# A nanobody interface with a DsbA family protein

The starting design was a 118-residue nanobody set against a mostly helical face of its target, a DsbA family protein from Alphaproteobacteria.

Target sequence: MTIVEFFDPSCEACRAFYPLVKQMMTQTGNDVRLVLRYTVFHEGSDDAVRILEAARKQNLFEPVLEAILEQQPVWADHGRPDLEKAWQIAAMAGLDVEQGKKDAASPAIDNILAQDMADVQANNVKQTPTFFVNEKPLTEFSPQGLFTLVKAEIDASKAGS

Starting nanobody: QVQLVESGGGLVQPGGSLRLSCAASGFTFSTAWMNWYRQVPGQGLEWVTSIFSDGTKFYADSVKGRFTVSRDNPKSTVSLQMNSLKPEDTGVYYCMAFTRGVGLEPHWGQGTQVTVSS

The predicted pose of the binder on its target:
């Protein structure tokens, strides 16, 4: 089963949900897949996405994402993003920043951003995080609501077997 | 006004115990998603545990089996019982709340220092 999360790297609620979603996946037997969709609602978030896509190319997406979210107040604080600090945070998570900055300039990332923002509009995503579980929208915006929906979809899957 | 006030921090030897408390006001506590985070020196803000309005609990792997979160809705408090403490548990512990259903912005307390040192 699949959790789709529309998220913004600058969003505080996205930071708060991330470790909880990871624990929900572990506690429900690891048959749960998390798919992240970029949702660039804040200044500097598109540049943070470029750091994350550079990290993906170096097989460091998850460590860099975790570091970026954990240290979000350092680089995203005050609504004035500090992208040099975001790059330093990625370096501390293991990213080769010299190569990462080259990869972050790739036009392929423009296509990723354009597609994800088109999906934001098509799914009427107005805030982050926004969750879908097996294509069902989460209507109660709370971690309890998310956990309840995830459990219901797992139970429905087991009943069908 | 949302207020969260942590207490119960202190200095303890490895293997010791502490009980943290977070007093909440300014929102409907019984429906709130309550959380504990910690700031370890030189690291980011680490999630420790969450407790939902229905009593469902989640723990970070690093604290499972040693920490227990609980809530007392009549007193509007959330507590963290920390047993078998290790030096790596040293940090500032923050209480954080999301309110029922719509709260996309967390509300943070001021933090309480926990130091585990011989």
């Amino acid at each position: 089963m699949t959790i789709v999360e529309f998220f913004d790297p600058s969003c505080e609620a996205c930071r708060a949900f991330y470790p909880l979603v990871k624990q929900m996946m572990t506690q429900t037997g690891n048959d749960v897949r998390l798919v992240l969709r970029y949702t660039v609602f804040h200044e500097g978030s598109d540049d943070a996405v470029r750091i994350l896509e550079a990290a993906r190319k170096q097989n460091l997406f998850e460590p860099v994402l975790e570091a970026i979210l954990e240290q979000q107040p350092v680089w995203a604080d005050h609504g004035r993003p500090d992208l040099e600090k975001a790059w330093q945070i990625a370096a501390m998570a293991g990213l080769d920043v010299e190569q990462g900055k080259k990869d972050a300039a790739s036009p392929a990332i423009d296509n990723i951003l354009a597609q994800d923002m088109a999906d934001v509009q098509a799914n009427n995503v107005k805030q982050t995080p926004t969750f879908f579980v097996n294509e069902k929208p989460l209507t109660e915006f709370s971690p309890q609501g998310l956990f309840t929906l995830v459990k219901a979809e797992i139970d429905a899957s087991k009943a069908g077997s | 006004q949302v207020q969260l006030v942590e207490s119960g921090g202190g200095l303890v030897q490895p293997g010791g115990s502490l009980r943290l408390s977070c007093a909440a006001s300014g929102f409907t506590f019984s429906t709130a998603w309550m959380n504990w985070y910690r700031q370890v020196p030189g690291q980011g803000l680490e999630w420790v545990t969450s407790i939902f309005s229905d009593g469902t609990k989640f723990y970070a792997d690093s604290v499972k089996g040693r920490f227990t979160v609980s809530r007392d809705n009549p007193k509007s408090t959330v507590s963290l019982q920390m047993n078998s403490l290790k030096p790596e548990d040293t940090g500032v512990y923050y209480c954080m709340a999301f309110t029922r259903g719509v709260g996309l912005e967390p509300h943070w307390g001021q933090g309480t220092q926990v130091t585990v040192s011989s």

Numbering runs sequentially along each chain and follows no antibody scheme. All structures and binding outcomes here were predicted, and none was measured.

The nanobody's Trp33, Trp47, Phe52 and Phe58 covered a largely nonpolar target patch that included Phe17, Leu20, Met24, Pro143 and Phe147. In CDR3, Phe98 lay against the target's Ala13 and Ala16, while framework residues Asp61 and Lys64 hydrogen-bonded to its Gln23. Each variant was made from, and compared with, the best design so far, called the template.

## CDR2 beside the target's Gln144

The first variant combined p.Phe52Ser and p.Leu104Glu. Phe52 had rested on the target's Leu20, Met24, Pro143, Gln144 and Phe147, whereas Leu104 had only grazed Ala13 and the loop around Thr128. The pair was predicted to be harmless but was not retained. Ser52 touched only Phe147, and Glu104 brushed Ala13. The binder's Trp33 reached Met24, Gln144 and Phe147, perhaps compensating for the missing ring.

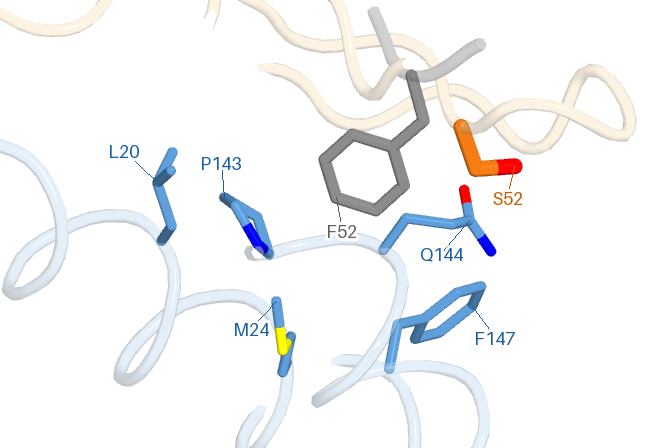
The p.Phe52Ser mutation, with the old side chain gray, the new one orange and target residues Leu20, Met24, Pro143, Gln144 and Phe147 blue. Throughout, dashed lines are the polar contacts of just the one model drawn; some don't hold up in repeat predictions, and the text doesn't count them.

Next, p.Phe52Leu alone replaced the same ring with a branched aliphatic group. This variant ranked better and became the template. Leu52 kept Pro143 and Gln144, and the binder's Ser50 came against Leu20, although Phe58 lost Phe147. A smaller hydrophobic residue may have let the surfaces settle together more comfortably.

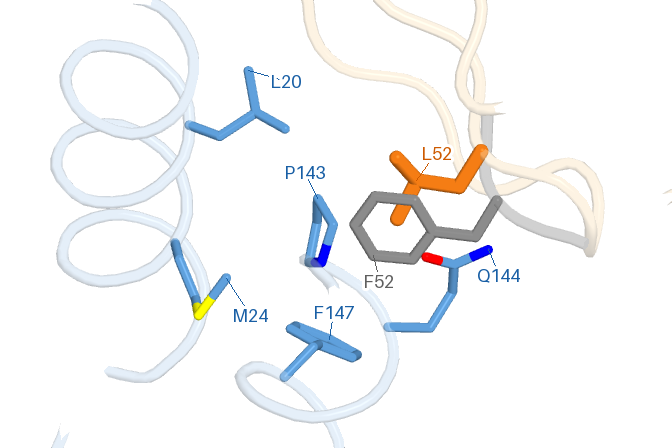
The p.Phe52Leu mutation with target residues Leu20, Met24, Pro143, Gln144 and Phe147.

The mutation p.Ser53Asp put a carboxylate in place of a hydroxyl that had hydrogen-bonded to the target's Gln144. The calculation strongly disfavored it, and no reliable binding arrangement emerged. A negative charge next to the binder's own Asp54 may have been hard to accommodate.

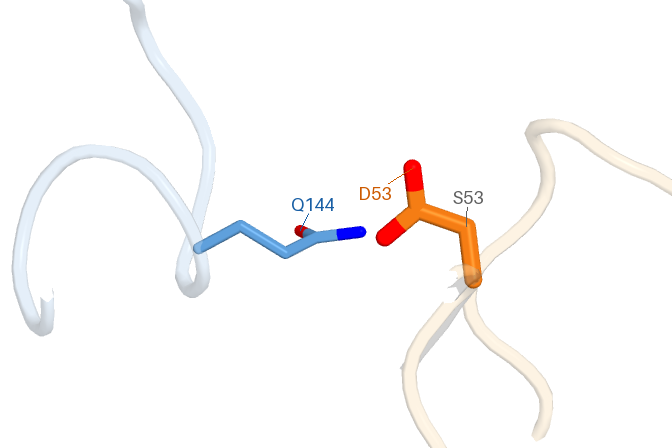
The p.Ser53Asp variant laid onto the template's pose, beside target Gln144.

With p.Ser53Ala, that hydrogen-bonding hydroxyl was simply removed. The variant ranked about level with the template, which stayed. Ala53 made no persistent target contact, so the bond seemed dispensable, and the aspartate's penalty probably came from what it introduced.

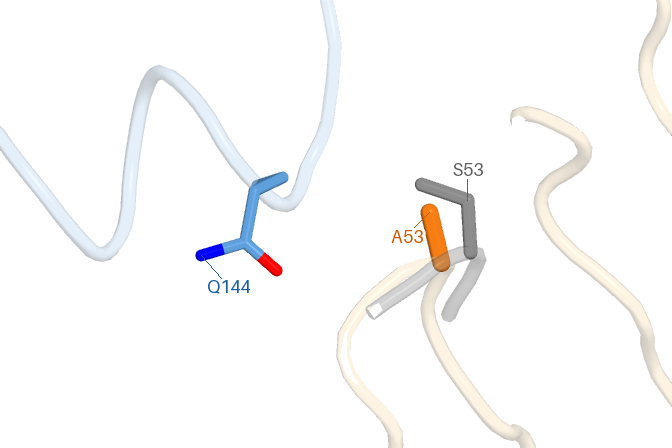
The p.Ser53Ala mutation beside target Gln144.

## The nonpolar patch and its rim

In CDR1, p.Trp33Phe shrank the aromatic group lying across the target's Ala16, Phe17, Leu20 and Pro143. The result was expected to be a much weaker binder, and it could not be placed with confidence. A phenyl ring was presumably too small to span the surface that the indole had covered.

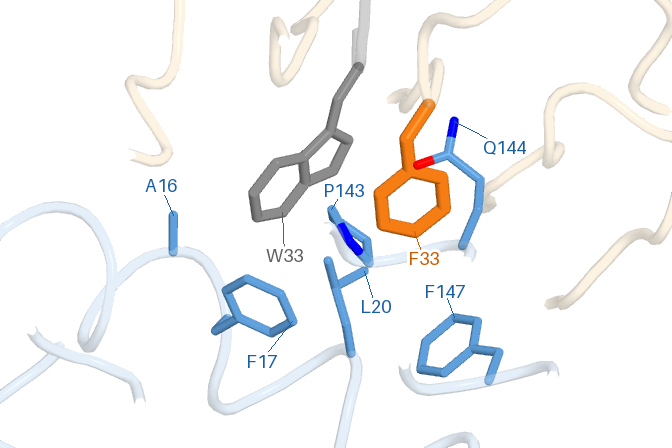
The p.Trp33Phe mutation with target residues Ala16, Phe17, Leu20, Pro143, Gln144 and Phe147.

Another variant paired p.Ser53Val with p.Leu104Thr. In the template, Ser53 bonded to the target's Gln144, and Leu104 leaned on Ala13 and Phe17. The calculation favored the pair, and both were carried forward. Val53 only skimmed Gln144, Thr104 had no lasting partner, and the binder's Trp47 gained a backbone hydrogen bond with Glu70. These contacts did not clearly explain the gain, and neither mutation could be credited alone.

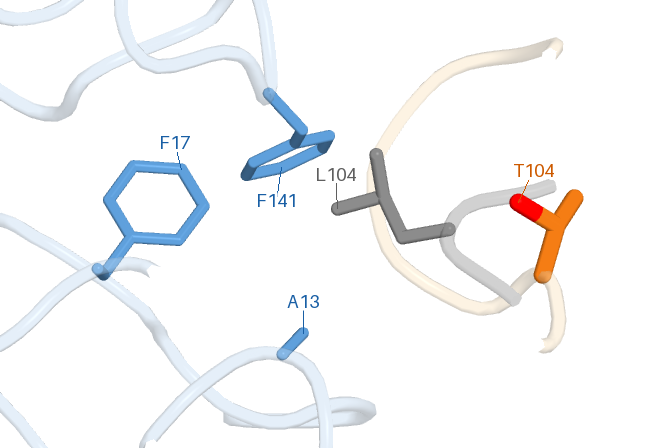
The p.Leu104Thr mutation with target residues Ala13, Phe17 and Phe141.

The mutation p.Phe58Ala removed a ring that had lain against the target's Leu20, Gln23, Met24 and Phe147. It was predicted to be very harmful, leaving the binding orientation uncertain. A methyl group probably left too much of this hydrophobic surface uncovered.

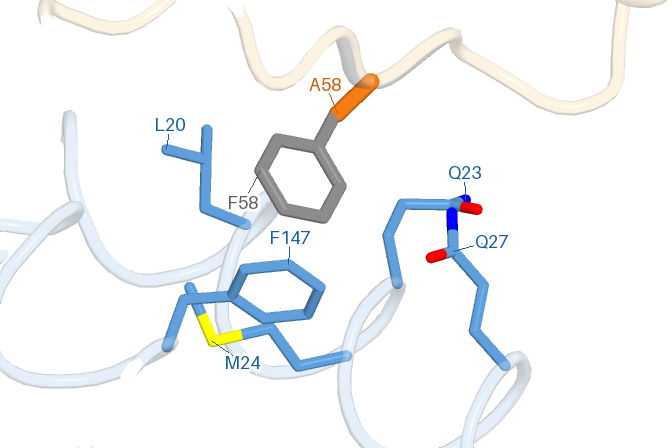
The p.Phe58Ala variant laid onto the template's pose, with target Leu20, Gln23, Met24, Gln27 and Phe147.

The same truncation, p.Phe58Ala, was then combined with p.Glu105Ala, which removed a negative charge near the target's Glu12. This variant also ranked far worse than the template and gave no dependable complex. Any relief of charge repulsion evidently could not make up for the lost ring.

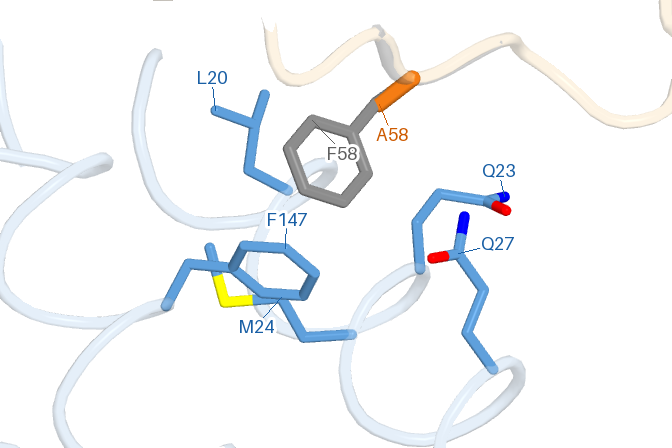
The p.Phe58Ala mutation in the double variant, laid onto the template's pose, with target Leu20, Gln23, Met24, Gln27 and Phe147.

At the rim, p.Asp54Thr replaced a residue that both touched and hydrogen-bonded to the target's Gln144. The variant was inferior by the score and was dropped. Thr54 preserved both interactions, so the contacts offered no explanation. Aspartate may have suited the CDR2 turn better.

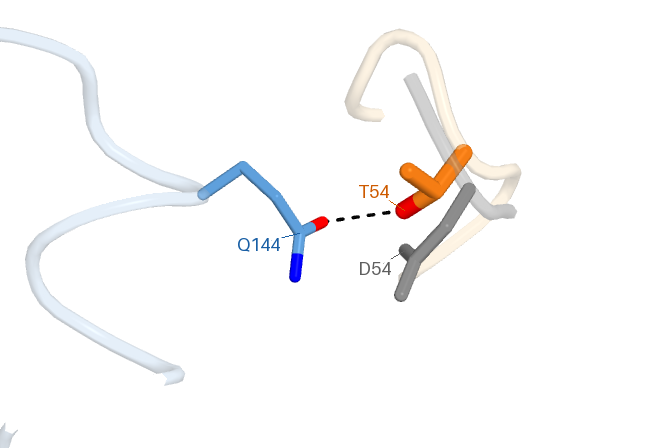
The p.Asp54Thr mutation beside target Gln144.

## CDR3 and the neighboring CDR2 surface

At the base of CDR3, p.Met96Glu changed a residue that had made only glancing contact with the target's Arg15 and Ala16. The variant was expected to be a stronger binder and became the template. Glu96 formed a salt bridge with Arg15, while the binder's Trp108 settled against that arginine and Phe98 reached Glu12. Giving the positive charge a complementary partner was the likely benefit.

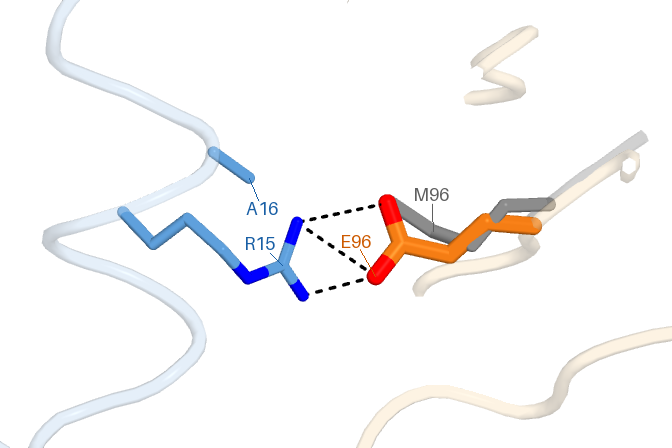
The p.Met96Glu mutation with target residues Arg15 and Ala16.

Two CDR2 residues were enlarged together by p.Ser50Tyr and p.Leu52Trp. Ser50 had touched the target's Leu20, and Leu52 its Pro143 and Gln144. By the score, this variant was far inferior. Tyr50 met Leu20 and Pro143, and Trp52 reached Phe17 and the stretch from Phe141 to Pro143. However, the binder's Trp33 shifted from Leu20 and Pro143 toward Ala13 and Phe141, and Trp47 lost Gln23. The combined bulk seemed to have pushed the existing aromatic residues out of place.

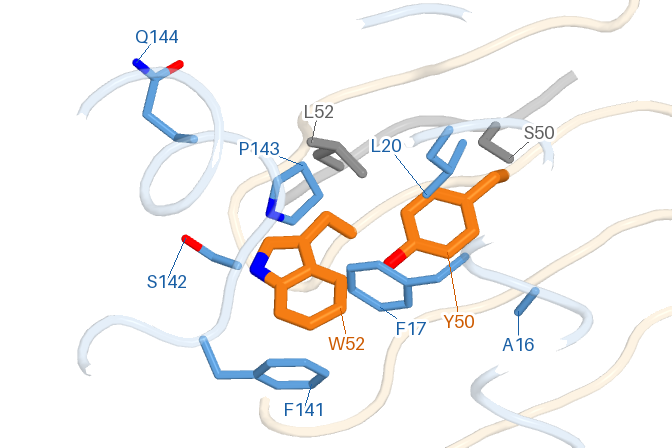
The p.Ser50Tyr and p.Leu52Trp mutations with target Ala16, Phe17, Leu20 and Phe141 through Gln144.

The mutation p.Phe98Leu replaced the ring resting on the target's Glu12, Ala13 and Ala16. It ranked worse and was set aside. Leu98 retained only Ala16. Elsewhere, the binder's Phe58 lost Met24, and the hydrogen bonds from Asp54 to Gln144 and Lys64 to Gln23 disappeared. A broad ring against the small alanines may have steadied the whole interface.

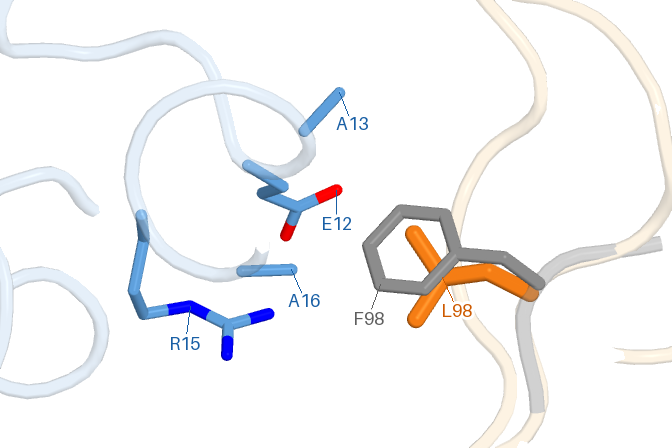
The p.Phe98Leu mutation with target residues Glu12, Ala13, Arg15 and Ala16.

Farther along CDR3, p.Val102Asp introduced a charge where valine had touched the target's Phe141. The calculation was essentially indifferent, and the template stood. Asp102 lightly brushed Phe17, Phe141 and Ser142, and the binder's Asp54 lost contact with Gln144. The valine contact was probably peripheral.

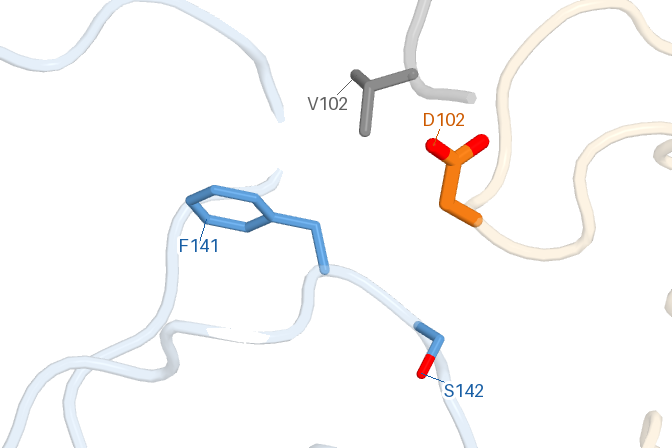
The p.Val102Asp mutation with target Phe141 and Ser142, the old binder laid onto the new pose.

Back in CDR1, p.Trp33Ala stripped the indole from the target's Ala16, Phe17, Leu20 and Pro143. It was strongly disfavored by the calculation, which found no convincing placement. Together with the phenylalanine result, this suggested that the site needed tryptophan's full breadth.

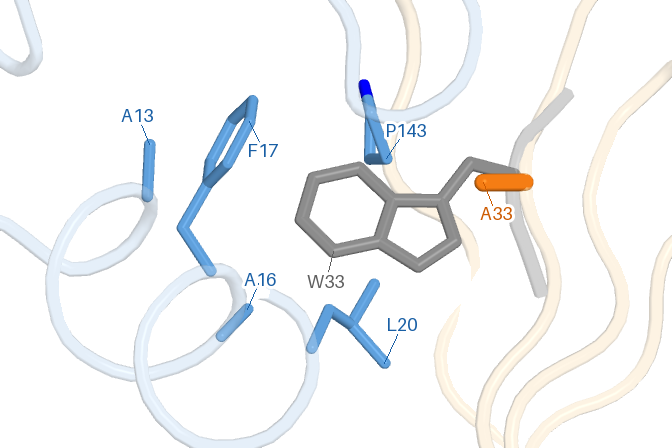
The p.Trp33Ala variant laid onto the template's pose, with target Ala13, Ala16, Phe17, Leu20 and Pro143.

The mutation p.Glu105Asp shortened an acidic side chain that lay near the target's Glu12 and hydrogen-bonded to His78. It was predicted to be harmless, but was not adopted. Asp105 lost the His78 bond and stayed near Glu12, suggesting that this bond contributed little.

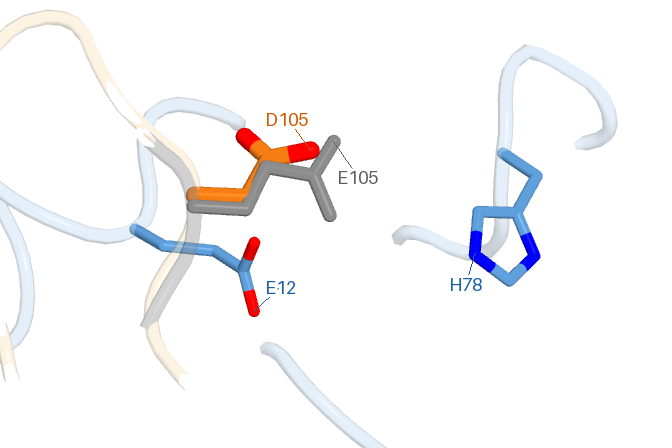
The p.Glu105Asp mutation with target residues Glu12 and His78.

## The complex and the target's preferences

The best design carried p.Phe52Leu, p.Ser53Val, p.Met96Glu and p.Leu104Thr. It ranked far better than the start, and its interface was predicted with confidence.

Final nanobody: QVQLVESGGGLVQPGGSLRLSCAASGFTFSTAWMNWYRQVPGQGLEWVTSILVDGTKFYADSVKGRFTVSRDNPKSTVSLQMNSLKPEDTGVYYCEAFTRGVGTEPHWGQGTQVTVSS

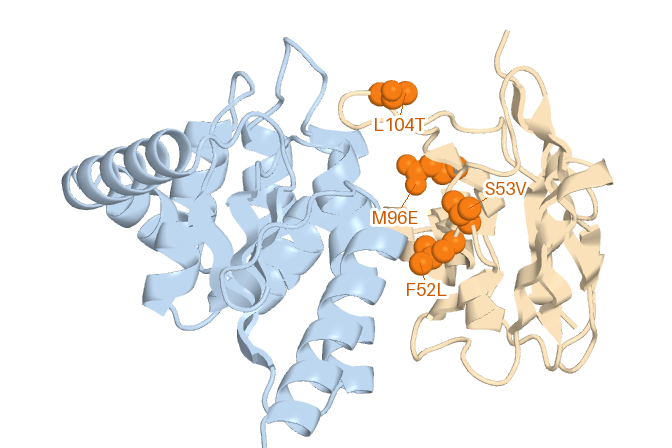
The final complex, with the target pale blue, the binder pale orange and side chains differing from the start shown as orange spheres.

The predictions favored a binder with tryptophan at 33 and phenylalanine at 58 covering the target's patch around Leu20, and phenylalanine at 98 over its Ala13 and Ala16. Trp47 also lay on the patch but was never varied. Around these rings, the calculation preferred a medium-sized hydrophobic residue at 52, aspartate over threonine at 54, and glutamate at 96 to pair with the target's Arg15. Position 53 accepted small uncharged residues, and 102, 104 and 105 appeared tolerant of the changes tried. The changes to avoid, by these predictions, were shrinking the rings at 33, 58 or 98, placing aspartate at 53, and crowding 50 and 52 with large aromatics together.